Side-chain chemistry of a minibinder against a YozE family protein

The site on this YozE family protein from Achromobacter poses a problem of mixed chemistry. Its helices place alanines and leucines beside lysines and glutamates, and a loop adds leucine and tryptophan, so a binder must cover nonpolar surface while accommodating nearby charges. All structures and outcomes here come from computation rather than measurement.

Target sequence: MKYTEFSQWLGQQRERNDPVGDLARDAFDDKRTYKLRSLAEWLSYLDSVGVGSGDAAALACKKAWAEYEAGLNW

Starting binder, 90 residues: LNLTFEEGKATSLIIKAGDKTYEVKIVLIRDAKNLDVFIVLAPDASENDPEFQRKLQEVAAELREIARELQAGKAPGEVLVFITKALKAN

A model of the two together, with the target as the first chain:
Amino acid sequence: MKYTEFSQWLGQQRERNDPVGDLARDAFDDKRTYKLRSLAEWLSYLDSVGVGSGDAAALACKKAWAEYEAGLNW
Amino acid sequence: LNLTFEEGKATSLIIKAGDKTYEVKIVLIRDAKNLDVFIVLAPDASENDPEFQRKLQEVAAELREIARELQAGKAPGEVLVFITKALKAN
């Protein structure tokens, strides 16, 4: 199974003790996230499973994408 | 601000607060509604520096105006600020 570059980066965040770490661990257990290719697709998926735009997981997703785009390491 | 922003790319900004300097990362993203959003990543060492926080709010206000202009005023500009340990202090 090919992972997106973002999903590979997010998988490396599973040891973090913050909301991005929580998102990373949840995504590792949910193979439906492996093919999401954009932040918009991620946010739409989260909405489809009941996570609204103001929820902690949606905010963590936005933070994660910004850190990924910025090339940051934990 | 005298910076150029491109969607999906980070821009570094150095903010001087007294004798300290902080690097923030500014990322322009597009949300699920195709609205432009600025995300500002600041180091956790800056969290309790009131002079930095004051200057960061001024930057956020300018970014909000830029985001509104990018959308031709059709939506309010959005800026989200996060503290992250992934961005090391000076």

Each mutant is built on the reference, the best design so far, and compared with it. Substitutions are always in the binder.

The first mutant, with glutamate in place of Ile29 and lysine in place of Ala86, is predicted to bind more tightly than the starting design. On strand 2, Glu29 keeps isoleucine's contact with target Leu39, despite lying near the like-charged target Glu69. In a loop, Lys86 retains target Leu72 and Trp74 and adds Asn73, while binder Leu80 and Phe82 gain contact with target Lys62. The broader coverage may outweigh the repulsion. Both substitutions carry forward.

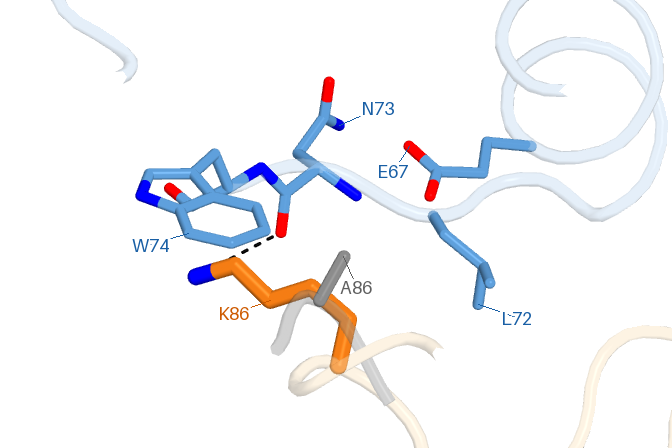
Lysine in place of Ala86, with the old side chain gray, the new one orange, and target Glu67, Leu72, Asn73 and Trp74 blue. Only one of the repeated predictions is pictured each time, with dashes for its possible hydrogen bonds; the text goes by what most predictions agree on, which may be fewer bonds.

Tyrosine in place of both Leu80 and Ile83, on strand 4, is expected to leave the binder better able to bind. Tyr80 reaches target Leu59 as well as Lys62, plausibly because its ring spans more nonpolar surface. Position 83 keeps its backbone hydrogen bond to target Lys63, and binder Glu29 now rests against target Glu69. Neither tyrosine can be credited alone, and both join the reference.

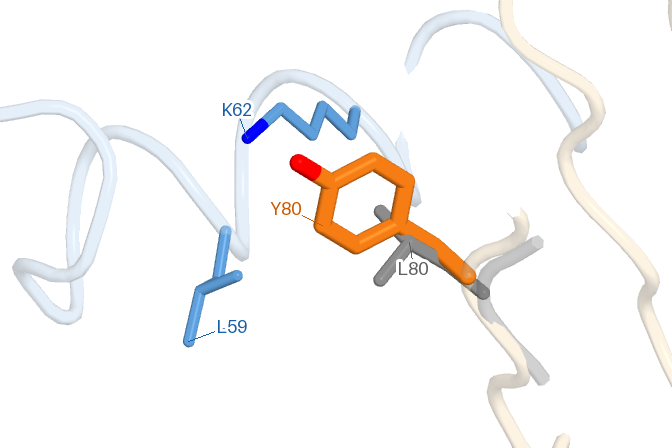
Tyrosine in place of Leu80, beside target Leu59 and Lys62.

Compared with the reference, the mutant carrying proline in place of Asp31, glutamate in place of Asn34 and arginine in place of Tyr83 shows a large loss of predicted affinity. Asp31 and Asn34 only graze the target around Ala40, and Tyr83 bonds through its backbone, so the old contacts explain little. No reliable pose emerges, although proline could plausibly distort strand 2.

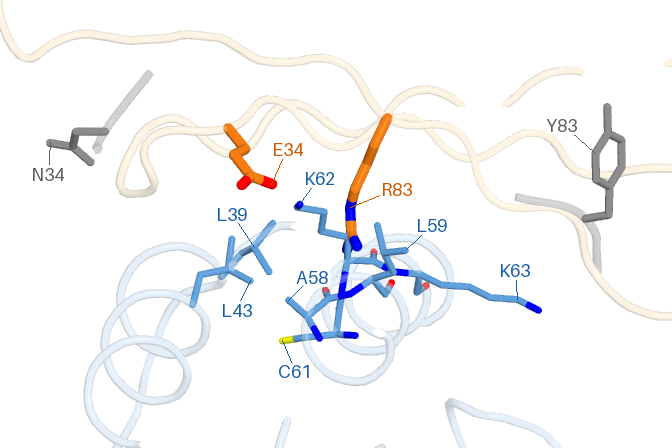
Arginine in place of Tyr83 and glutamate in place of Asn34, overlaid on the reference pose near target Leu39, Leu43 and Lys63.

With lysine in place of Glu29 and arginine in place of Ala32, computed affinity falls sharply. The original residues touch target Leu39, Glu69 and Leu43, but the mutant cannot be placed with confidence. Lysine might be expected to attract target Glu69, yet any such benefit fails to carry this pair.

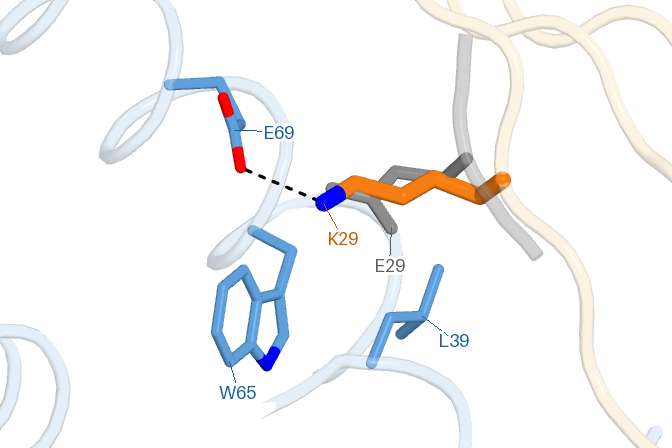
Lysine in place of Glu29, with target Leu39, Trp65 and Glu69.

Lysine in place of Ala10 with isoleucine in place of Thr84 is predicted to bind far more loosely than the reference. Loop residue Ala10 sits against target Ala70, and Thr84 hydrogen-bonds to target Glu67. The new contacts are uncertain, but lysine may crowd a close fit, and isoleucine has no hydroxyl to offer.

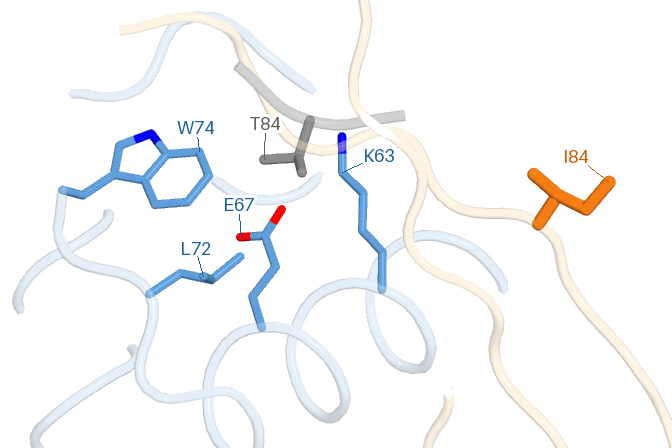
Isoleucine in place of Thr84, overlaid on the reference pose near target Lys63, Glu67, Leu72 and Trp74.

Glutamate in place of Leu41 and lysine in place of Leu87 are expected to leave the binder much less able to bind. Leu41, on strand 3, covers target Ala66 and Glu67, while loop residue Leu87 meets target Leu72. The mutant has no dependable pose. Both nonpolar contacts would acquire a charge, and Glu41 might also repel target Glu67.

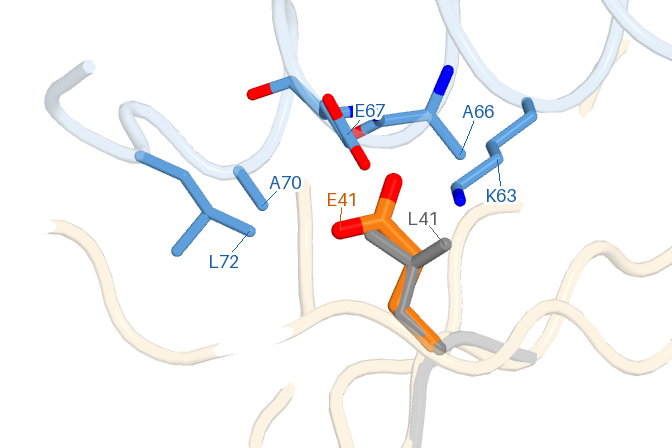
Glutamate in place of Leu41, overlaid on the reference pose near target Ala66, Glu67 and Ala70.

Relative to the reference, the binder with methionine in place of Ala10 and phenylalanine in place of Tyr80 shows a steep drop in modelled affinity. Its placement is unresolved. Methionine, like lysine, may be too long to face target Ala70, but removing the tyrosine hydroxyl near target Leu59 and Lys62 could also matter.

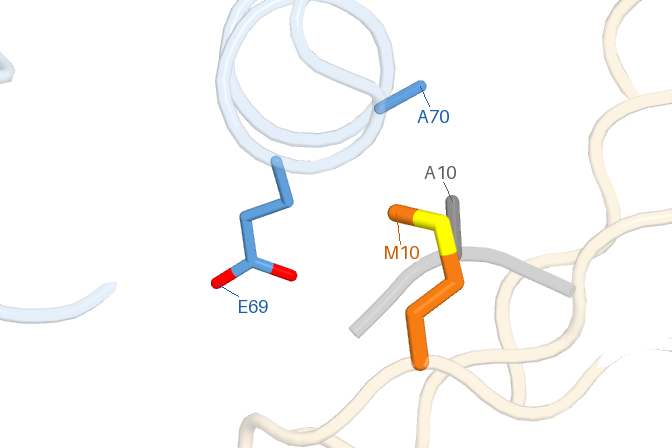
Methionine in place of Ala10, beside target Glu69 and Ala70.

With glutamate in place of Ala32 and isoleucine in place of both Val37 and Val40, predicted affinity improves. Loop residue Glu32 still touches target Leu43 and adds a backbone hydrogen bond to target Ser44. On strand 3, Ile37 reaches target Lys62, where valine had no steady partner, perhaps thanks to its extra carbon. Position 40 has no lasting target contact either way. All three enter the reference, their individual contributions unknown.

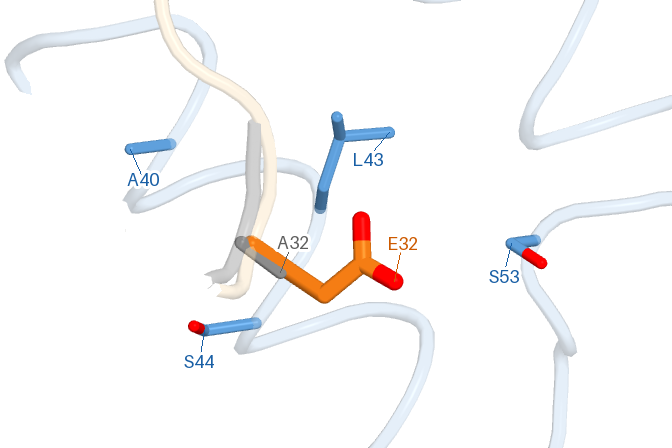
Glutamate in place of Ala32, with target Ala40, Leu43, Ser44 and Ser53.

Proline in place of Glu32 with isoleucine in place of Lys85 is predicted to be much looser than the reference. Ile85 gains contact with target Trp74. Pro32 keeps target Leu43 but loses the bond to Ser44. Binder Glu29 also leaves target Glu69, and the reference's backbone-to-backbone hydrogen bond between binder Arg30 and target Ala40 disappears. The added packing apparently cannot repay these losses.

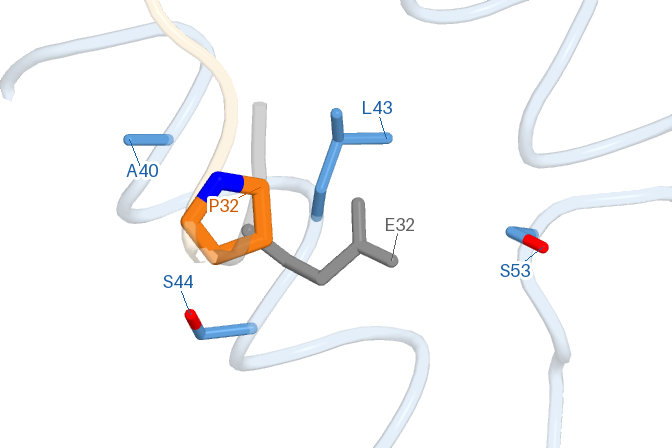
Proline in place of Glu32, with target Ala40, Leu43, Ser44 and Ser53.

Aspartate in place of Thr84 and asparagine in place of Lys86 are expected to weaken binding greatly. In this reference Thr84 only brushes target Glu67 and Leu72, whereas Lys86 lies against target Leu72 and Trp74. No trustworthy pose results. Aspartate may repel Glu67, and asparagine lacks lysine's long hydrocarbon stem.

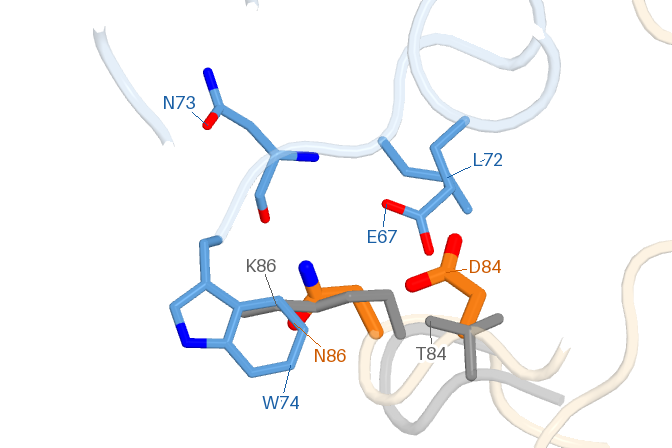
Aspartate in place of Thr84 and asparagine in place of Lys86, overlaid on the reference pose near target Glu67, Leu72 and Trp74.

Against the reference, the mutant with glutamine in place of Glu32 and phenylalanine in place of Asn34 shows a large loss of computed affinity. Its binding geometry is uncertain. Glutamine could in principle preserve the contacts with target Leu43 and Ser44, so the cause may be the missing charge or a bulky ring where Asn34 skims target Ala40.

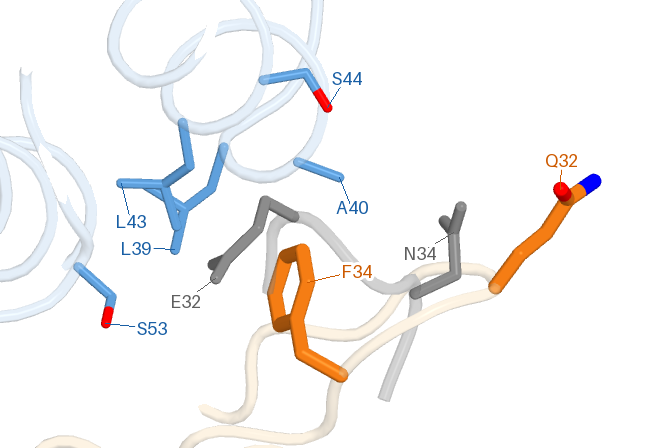
Glutamine in place of Glu32 and phenylalanine in place of Asn34, overlaid on the reference pose near target Ala40, Leu43 and Ser44.

With isoleucine in place of Glu29, valine in place of Ile37 and isoleucine in place of Tyr83, all starting residues, predicted affinity worsens greatly. Ile29 keeps target Leu39 but leaves Glu69, Val37 loses target Lys62, and Ile83 retains its backbone bond. Binder Arg30 and Glu32 lose their hydrogen bonds although neither is substituted, suggesting that other side chains help position this segment.

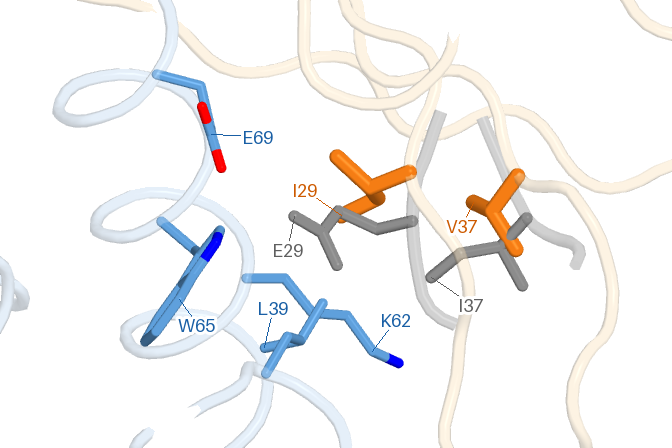
Isoleucine in place of Glu29 and valine in place of Ile37, with target Leu39, Lys62, Trp65 and Glu69.

Leucine in place of both Glu32 and Phe82 is predicted to give far looser binding than the reference. Leu32 holds neither target Leu43 nor Ser44. On strand 4, Phe82 spans target Leu59, Lys62 and Lys63, whereas Leu82 reaches only Lys63. A broad ring probably suits those neighboring hydrocarbon chains better.

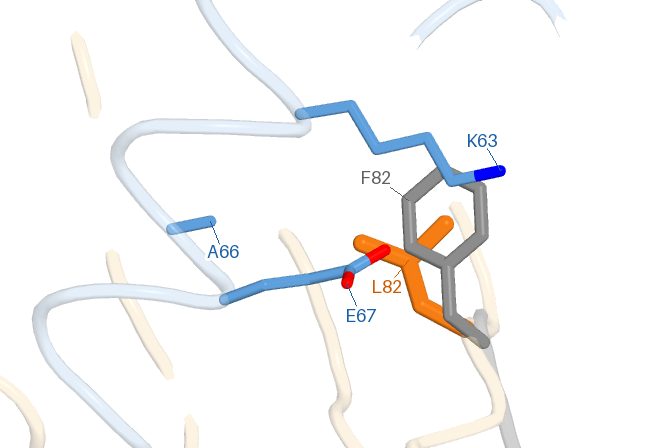
Leucine in place of Phe82, with the reference binder overlaid on the new pose near target Lys63, Ala66 and Glu67.

Lysine in place of Glu29 and leucine in place of Phe82 are expected to leave the binder far less able to bind. No convincing pose shows what becomes of the contacts around target Leu39 and Lys62. Each substitution has already appeared in a poorly ranked mutant, but neither is tested alone.

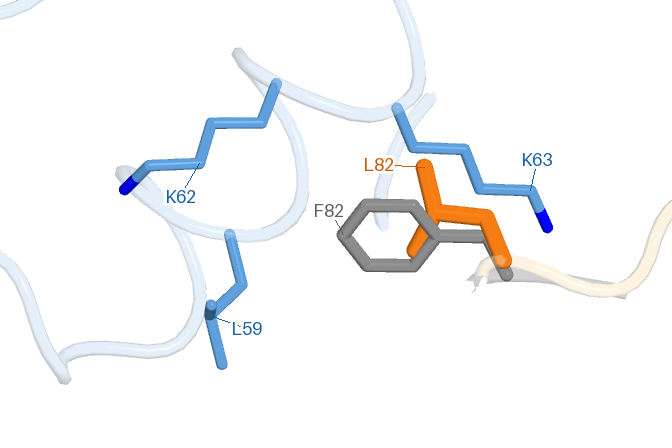
Leucine in place of Phe82, overlaid on the reference pose near target Leu59, Lys62 and Lys63.

Compared with the reference, the binder carrying methionine in place of Val27, serine in place of Leu41 and lysine in place of Phe82 shows a large fall in predicted affinity. Val27 and Leu41 both cover target Ala66, and the mutant's contacts cannot be assigned. Methionine may crowd this patch, serine may leave it uncovered, and Lys82 would face target Lys62 and Lys63.

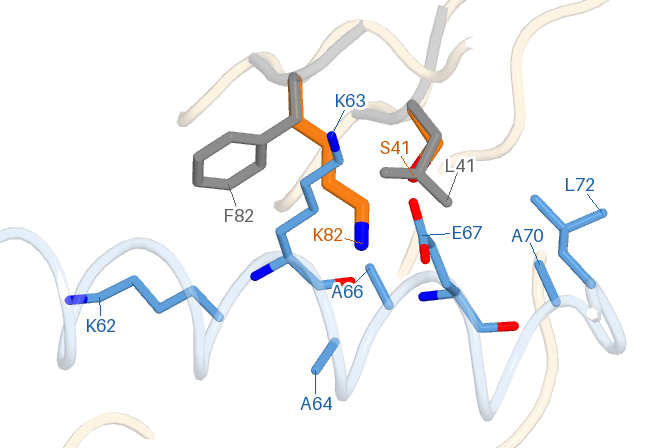
Lysine in place of Phe82 and serine in place of Leu41, overlaid on the reference pose near target Lys62, Lys63, Ala66 and Glu67.

With alanine in place of Glu32 and phenylalanine in place of Ile37, modelled affinity declines steeply. Phe37 touches target Leu39 as well as Lys62. Ala32 touches target Leu43 and Ser44 but without the hydrogen bond, while binder Arg30 loses its bond to target Ala40 and Glu29 its packing against target Glu69. The larger ring may displace this segment, or alanine may hold it less well.

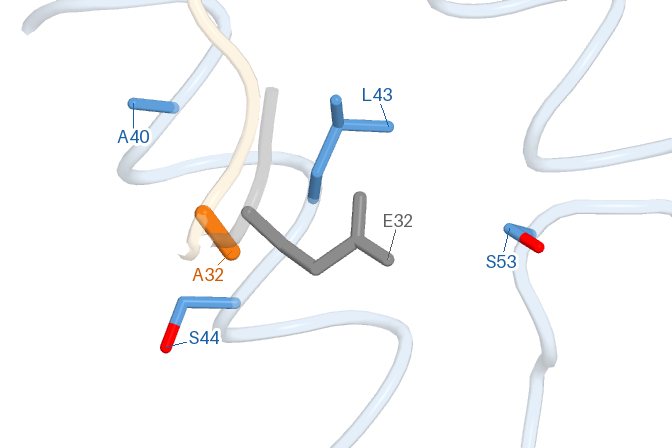
Alanine in place of Glu32, with target Ala40, Leu43, Ser44 and Ser53.

The best design overall is the eighth mutant, which has accumulated Glu29, Glu32, Ile37, Ile40, Tyr80, Tyr83 and Lys86. It is predicted to bind far better than the start, with a confidently modelled interface.

Final sequence: LNLTFEEGKATSLIIKAGDKTYEVKIVLERDEKNLDIFIILAPDASENDPEFQRKLQEVAAELREIARELQAGKAPGEVYVFYTKKLKAN

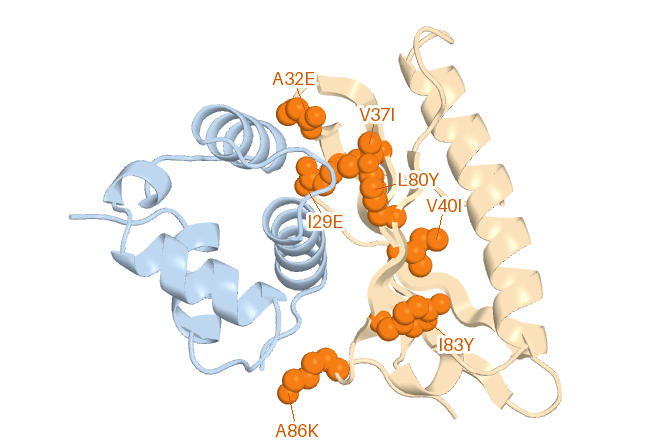
The final complex, with the target pale blue, the binder pale orange and side chains that differ from the start as orange spheres.

The predictions favor a binder sheet with aliphatic Val27, Ile37, Ile39 and Leu41 over target Lys62 and Ala66, and aromatic Tyr80 and Phe82 around target Leu59 and Lys62. A small Ala10 joins Lys25 against target Ala70, while the long Lys86 and nonpolar Leu87 cover the target loop bearing Leu72 and Trp74. Glutamate is the favored residue among those tried at binder positions 29 and 32, and backbone hydrogen bonds link positions 30, 32 and 83 to target Ala40, Ser44 and Lys63.

They disfavor mutants with long side chains at binder position 10, lysine at 29, polar residues at 41, no ring at 82, or extra packing gained at the expense of those hydrogen bonds. Because every mutant combines substitutions, these preferences for single positions remain inferences.